Engineer: The target is 3-oxoacyl-ACP reductase: MTGQVEGKIAIITGAASGMGAAVARLMYANGANLVLADLSDSVVQLAAELGDRAVGIAGDVGASADAVAMVDLAVTRFGGADILCNIAGYPGDNRGTLVDCSDENFDKLVAVNFRGPFMTMKAAIPHMIARGGGSIVNVASTAALKGYPSLVVYGGSKAGLVALSRGAATEFAAQNIRVNTICPGPHETPMLLAAIEANPASRETIIANVPMRRLGKPEEIAQAIYFYASDASAFVTGTVLPVEGGQTA

The starting minibinder is: GLWELQRELQELLNKIEAIDSSSDDDDDEDKKKKKKKLEKEVKEKAKEIVKPLPSPQDILAFAITNS

Structure prediction before any mutation:
């Protein structure tokens, strides 16, 4: 329904590309006011191209001051916070086994994938309460739901986010704040498509584990995030939704 | 490491997105030349990223983390 987020104030991390950019475009087209955050300062240009209801901010969700600044910008520019989409993630620097994961890589995975959403939620929730409620959508991963070689610590960091989300949902339900988690499988992000073009055989390797036999489109997962973000899901909280074409069924 | 390569590729992809989304009235021929140069760089960087992914498990892990 057009305008389900009309006039809402949404903060979207990881917004410069892929799923985050798709969500940003969808919410803007449906009347939301947006703070678009990303480690890349290209997010400022994306916000400018969308129009006057979007403002961009470069920052690292793993840094507490940056997470606070993203929320502060929503308050100063638009007057509050209604929706928080935590899409920013760190894939990991080394892909070996558990014993190959450096302390530095471990710390970065936790800082971005788990602590980052904690920091943005901690900053945003008081403003959501002040406005009579809100919606938080946390993007985890199928690696939070199923064990994958080379993704043990990454999966742990994303599983921590799932647990954080469920706990926060119970804590703030009485204040009309909903918290839901999406666990994506492989989607046609520009990054993944570039890698497939460089090694076309990899497409079959990836989709062999996907019963629907294709990658998801960023616009498809943006619809799931939009559903959670909007009042269409008013009685939905504490849920964990795989959007992965059957990969983890 | 792989993260540095992914960041470099992502910045190239972001530059292409900026050209495609720009409301700038610059000459379309200039935009086409810039975009083609960036697309060539994307192809070369993407080869560097997939080179250290020799196994099906490595390929799947990359796909899951770059969904």

Analyst: All structures and binding outcomes here are computed predictions, not experimental measurements.

Engineer: Binder S67, the terminal residue, hydrogen-bonds to the backbone of target G185. What would you expect from S67->T?

Analyst: Expect roughly unchanged binding, so the starting design remains the incumbent. T67 rests against target G185 and P186, and binder Q10 gains a hydrogen bond to target S17. These contacts may offset the lost bond.

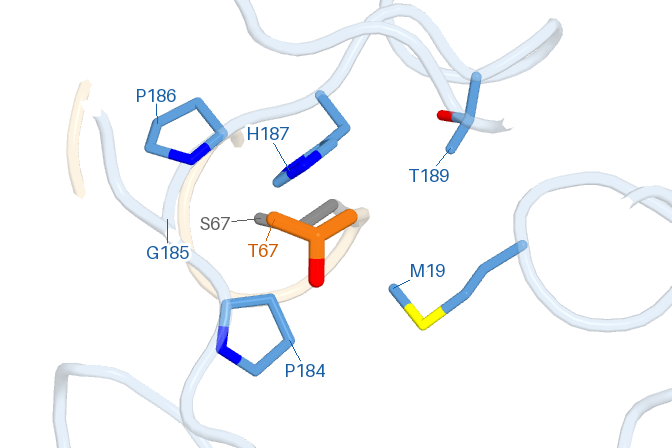
S67->T near target G185 and P186, with the old side chain gray, the new one orange and target residues blue. In every panel, a dashed line is a polar contact in that particular model; only those that persist from model to model count as bonds in the text.

Engineer: Binder Q6 and R7 in helix 1 touch target M191 and L39 respectively, while V50 in helix 2 meets target A195, A198 and N199. Does Q6->D + R7->L + V50->H favor binding?

Analyst: It is predicted to disfavor binding strongly and is dropped. No reliable bound arrangement emerges. Histidine might crowd the target's alanines, but any of the three mutations could be responsible.

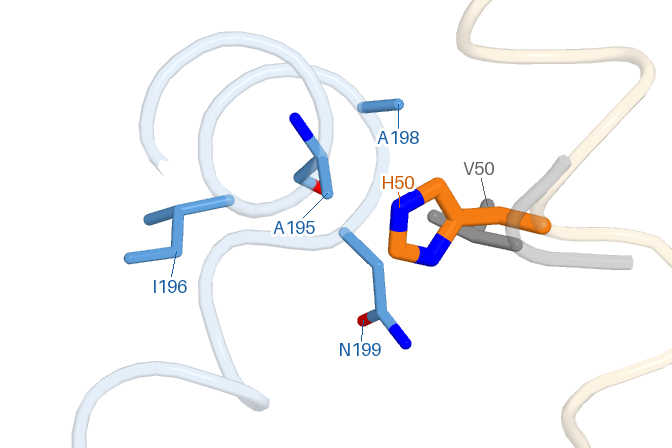
V50->H beside target A195, A198 and N199.

Engineer: Binder V42 in helix 2 grazes target A194. Does V42->E make a weaker binder?

Analyst: Not weaker, just about equivalent in the prediction, so the incumbent stays. E42 lies near the similarly charged target E197. New contacts from binder Q10 and L13 may balance that repulsion.

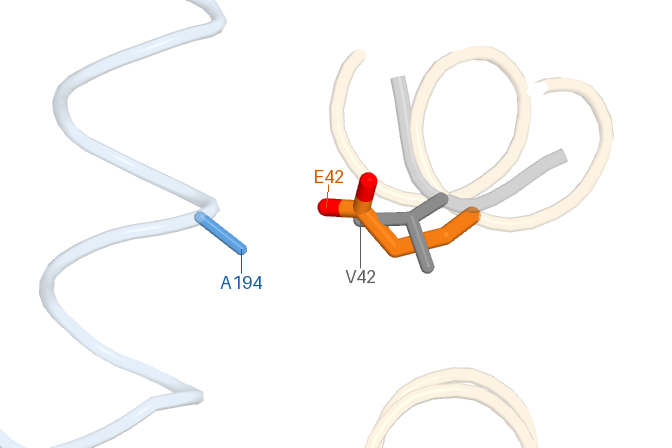
V42->E beside target A194.

Engineer: Binder P56 in helix 3 only brushes target T205. Should I prioritize P56->I?

Analyst: No particular reason; predicted binding is about unchanged. I56 sits more fully against target T205, but binder L60 loses target Y148, and binder N14 shifts from target S42 toward A16 and S17. The gains and losses may cancel.

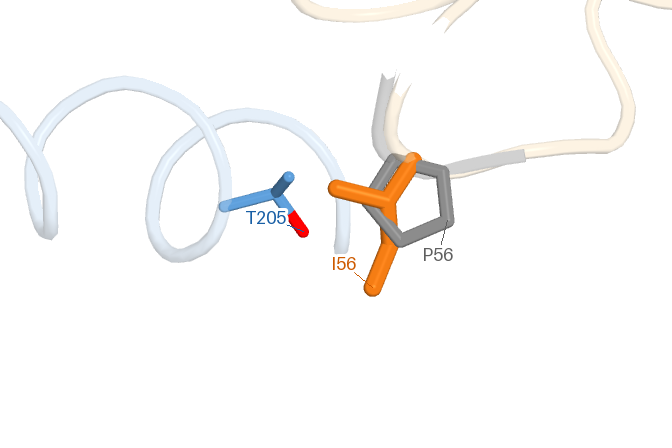
P56->I beside target T205.

Engineer: Binder F62 in helix 3 nestles against target M191, L192 and A195. Does F62->I make the association less stable?

Analyst: Yes, far less stable as modelled, with no dependable placement of the binder, so F62 stays. Isoleucine is hydrophobic too, which suggests that this patch needs the ring's reach and shape.

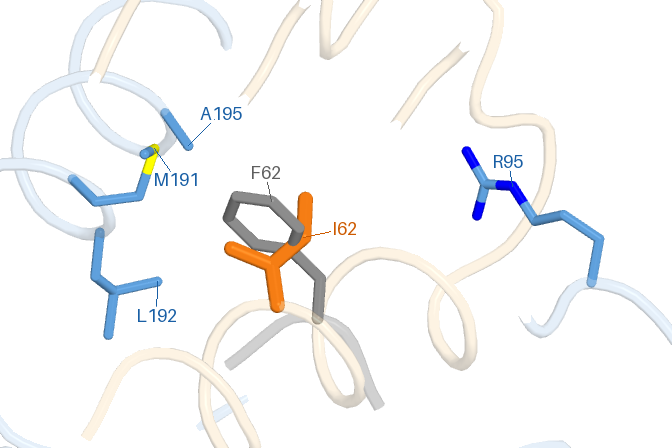
F62->I among target M191, L192 and A195.

Engineer: In binder helix 1, L13 lies against target P190 and M191, L2 skims target D93 and R95, and S21 just reaches target E49. Is L2->N + L13->F + S21->E deleterious?

Analyst: Yes, it is predicted to be severely deleterious and is dropped. F13 keeps both partners and adds target A194, while N2 and E21 make no lasting contact. The ring may shift the helix, or target E49 may repel E21, but neither effect is isolated.

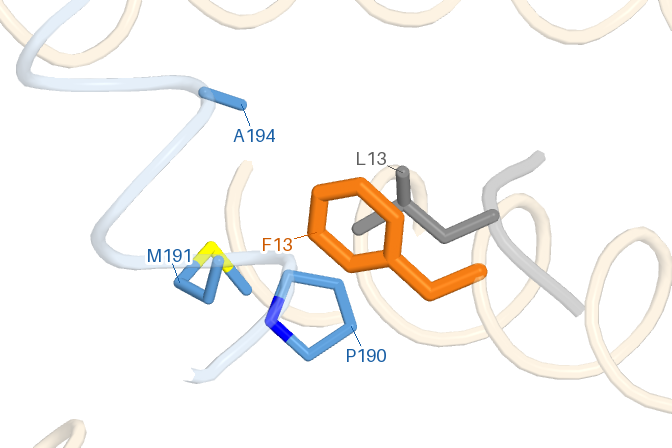
L13->F beside target P190, M191 and A194.

Engineer: Binder E4 in helix 1 grazes target D93, and I59 in helix 3 contacts target S202, T205 and I206. What would you expect from E4->K + I59->F?

Analyst: Expect stronger binding, probably; this candidate becomes the incumbent. F59 trades target T205 for A195 and I196, plausibly covering more hydrophobic surface, though binder L60 loses target Y148. K4 still hardly reaches D93, but its charge may suit that acid better. Either mutation could supply the gain.

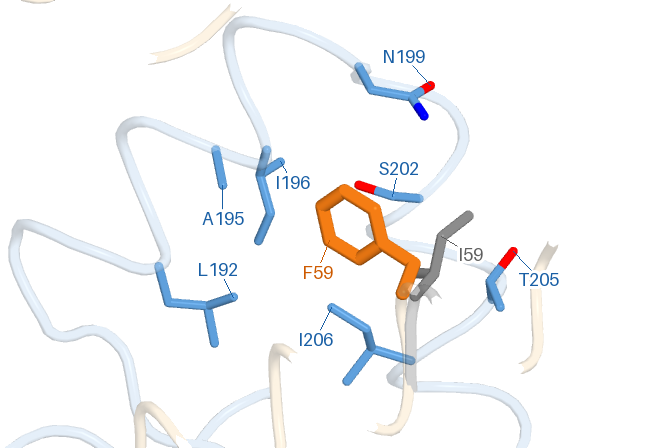
I59->F among target A195, I196, S202 and I206.

Engineer: Binder Q6 now brushes target P91 and M191, N14 hydrogen-bonds to target S40 and S42, and A46 in helix 2 meets target A194. Does Q6->E + N14->Q + A46->L favor binding?

Analyst: It strongly disfavors predicted binding, so the incumbent stays. The complex is too uncertain to read contacts from. A longer amide might miss the serines, and leucine might not fit where alanine does.

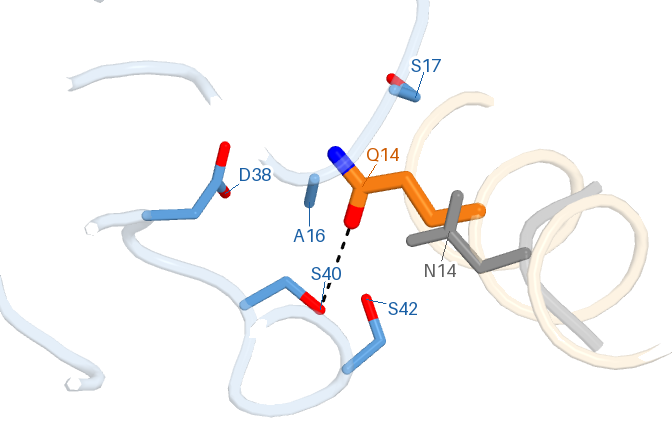
N14->Q near target S17, S40 and S42.

Engineer: Binder L13 covers target P190 and M191, E17 forms a salt bridge with target R25, and loop residue L53 skims target R95. Does L13->G + E17->D + L53->Y make a weaker binder?

Analyst: Yes, much weaker by prediction, with no trustworthy bound structure, and it is dropped. Glycine removes a hydrophobic side chain and can loosen helices, while aspartate may fall short of R25. Their separate costs are unknown.

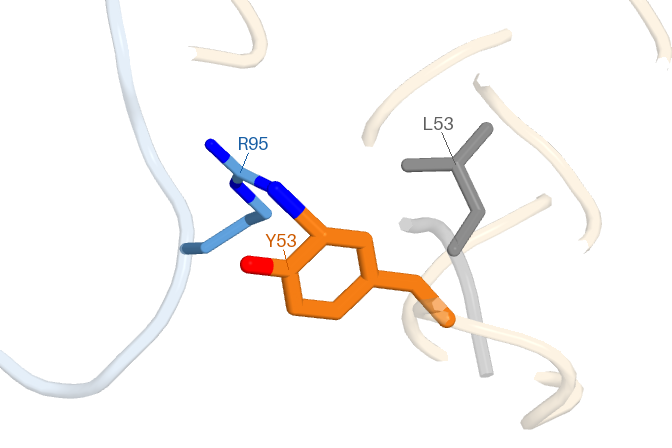
L53->Y beside target R95.

Engineer: Binder A18 in helix 1 scarcely reaches target E49. Should I prioritize A18->L?

Analyst: Yes, prioritize it; predicted binding rises, and this becomes the incumbent. L18 lies against target S42, Q45 and L46, and binder S21 gains a hydrogen bond to target R25. Leucine probably fills space along the target helix that alanine leaves empty.

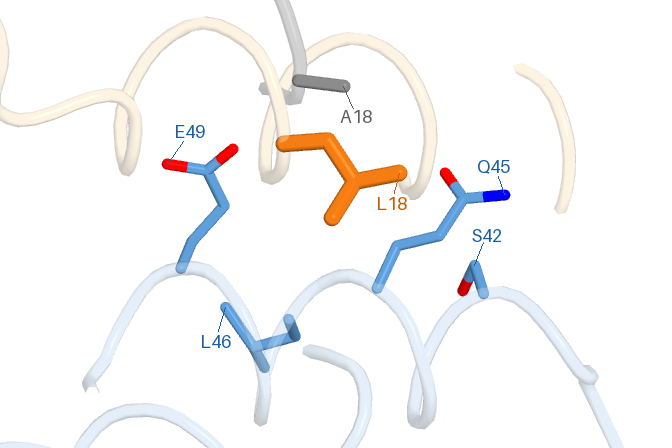
A18->L beside target S42, Q45, L46 and E49.

Engineer: Binder N66 in helix 3 touches target M191 and makes a backbone hydrogen bond to target T189. Does N66->H make the association less stable?

Analyst: No, computed stability is about the same, and N66 stays. H66 keeps both interactions and adds target P91. A bond made through the backbone can survive a side-chain swap, which may explain the tolerance.

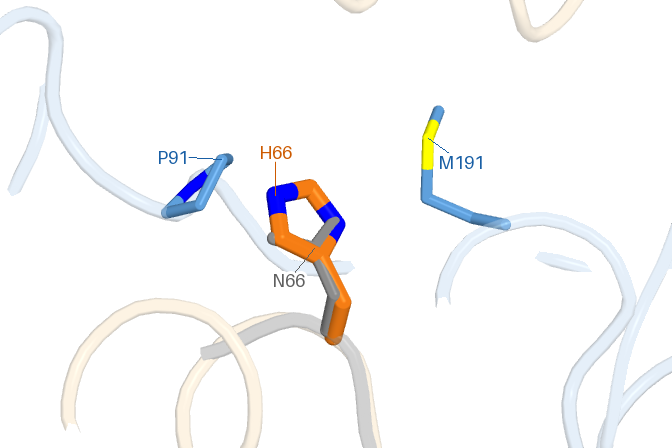
N66->H beside target P91 and M191.

Engineer: Binder K34 in helix 2 has no persistent target partner, Q57 in helix 3 touches target P149, and N66 meets target T189 and M191. Is K34->E + Q57->G + N66->H deleterious?

Analyst: No, it is predicted to be neutral, leaving the incumbent in place. Neither E34 nor G57 holds a contact, H66 again adds target P91, and binder L2 picks up target D93. The P149 contact appears dispensable here.

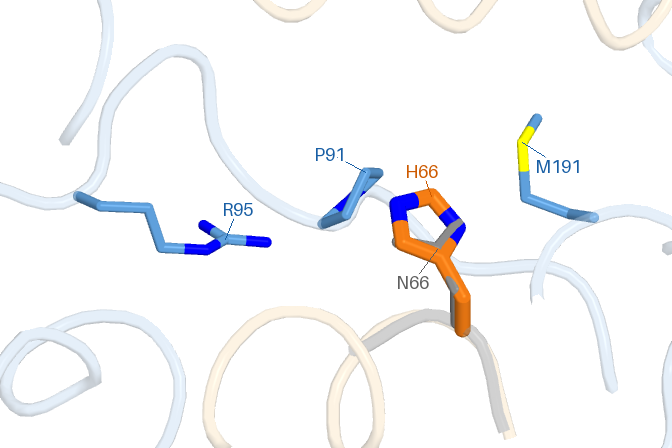
N66->H near target P91, R95 and M191.

Engineer: Binder E11 hydrogen-bonds to target S40, and P56 grazes target T205. Binder T65 in helix 3 sits against target P91, L151 and Y154 and hydrogen-bonds to R95. What would you expect from E11->M + P56->E + T65->I?

Analyst: Expect weaker binding, likely, so it is dropped. M11 loses hold of the target, E56 contacts T205, and I65 keeps the packing without the R95 bond. Losing two hydrogen bonds may contribute, as may isoleucine's extra bulk.

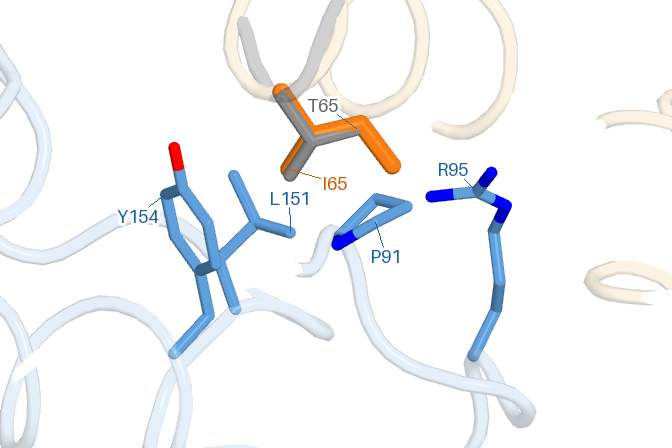
T65->I among target P91, R95, L151 and Y154.

Engineer: Binder L18 contacts target S42, Q45 and L46, and F59 now meets target A195, N199, S202 and I206. Does reverting them with L18->A + F59->I favor binding?

Analyst: It disfavors binding in the prediction, so both larger residues stay. A18 retains only target Q45, and I59 returns to target S202, T205 and I206. Reduced coverage is the likely cause, although losing L18 alone could account for it.

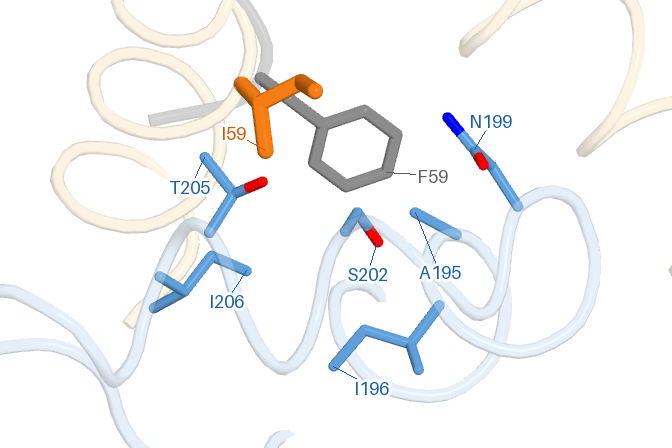
F59->I among target A195, N199, S202, T205 and I206.

Engineer: Binder L18 has those same partners, K51 in helix 2 has no regular one, and S67 bonds to target G185. Does L18->A + K51->E + S67->T make a weaker binder?

Analyst: Yes, weaker as modelled, and it is dropped. A18 only brushes target Q45, E51 stays unengaged, and T67 meets target M19 through packing and a backbone hydrogen bond. Binder S21 also loses target R25. Since S67->T alone looks neutral, removing leucine is the leading suspect.

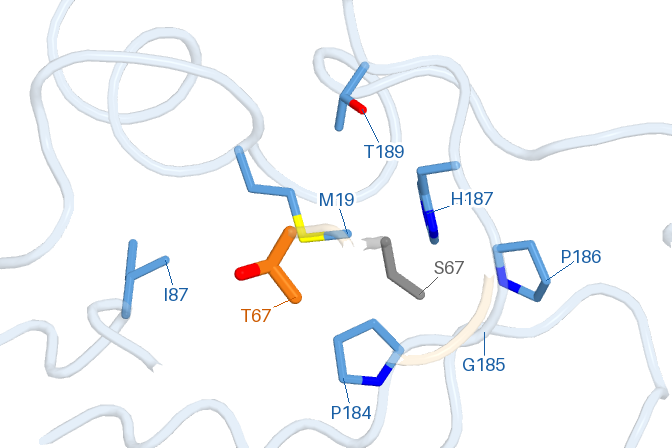
S67->T near target M19, G185 and P186.

Engineer: Binder S21 hydrogen-bonds to target R25, loop residue P54 has no consistent contact, and T65 meets target P91, L151, Y154 and R95. Should I prioritize S21->A + P54->E + T65->V?

Analyst: Yes; predicted binding rises, making this the incumbent. A21 rests on target E49, E54 stays unengaged, and V65 keeps target P91, L151 and Y154. The bonds to R25 and R95 disappear, so contacts alone do not explain the gain. Alanine may steady helix 1, and valine may suit the nonpolar patch while keeping threonine's size. Losing the R95 bond therefore seems insufficient to explain the T65->I candidate's decline.

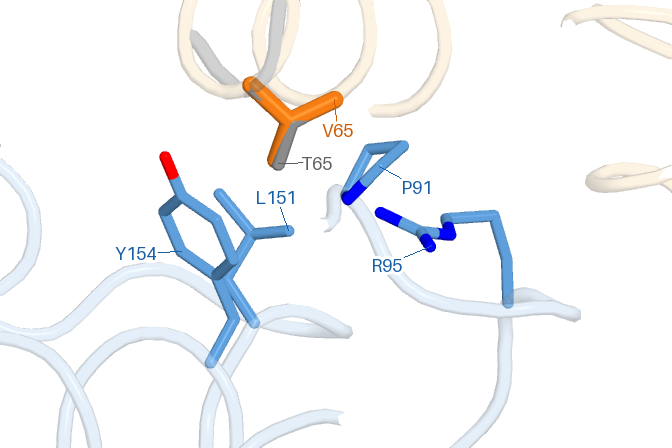
T65->V among target P91, R95, L151 and Y154.

Engineer: Which design is best overall?

Analyst: This incumbent, carrying E4->K + A18->L + S21->A + P54->E + I59->F + T65->V. It is predicted to bind far better than the start, with a confidently modelled interface. Its sequence is: GLWKLQRELQELLNKIELIDASSDDDDDEDKKKKKKKLEKEVKEKAKEIVKPLESPQDFLAFAIVNS

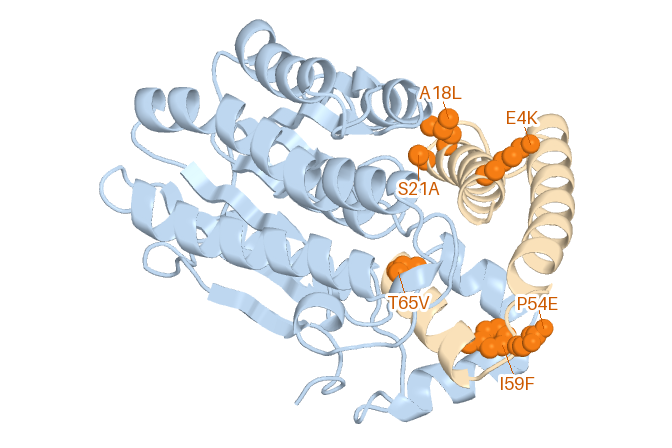
The final complex, with the target pale blue, the binder pale orange and side chains that differ from the start as orange spheres.

Engineer: What does this target want from a binder?

Analyst: The predictions favor hydrophobic coverage around target P190 to A195, supplied by binder L13 and an aromatic F62, plus leucine at binder position 18 against target S42, Q45 and L46. F62 and L18 have the clearest support, from single mutations. A ring at binder position 59, valine at 65 and alanine at 21 are favored only as parts of combinations. The best design also keeps binder W3 on target Y90 and P91, polar E11 and N14 bonded to target S40, and acidic E17 paired with target R25.

Binder positions 42, 56, 57, 66 and 67 tolerate the substitutions tried. The predictions argue against shrinking F62 or L18. Less certainly, because those mutations come in groups, they discourage enlarging binder A46 or V50, placing an acid at position 6, resizing L13, or disturbing the polar contacts of E11, N14 and E17.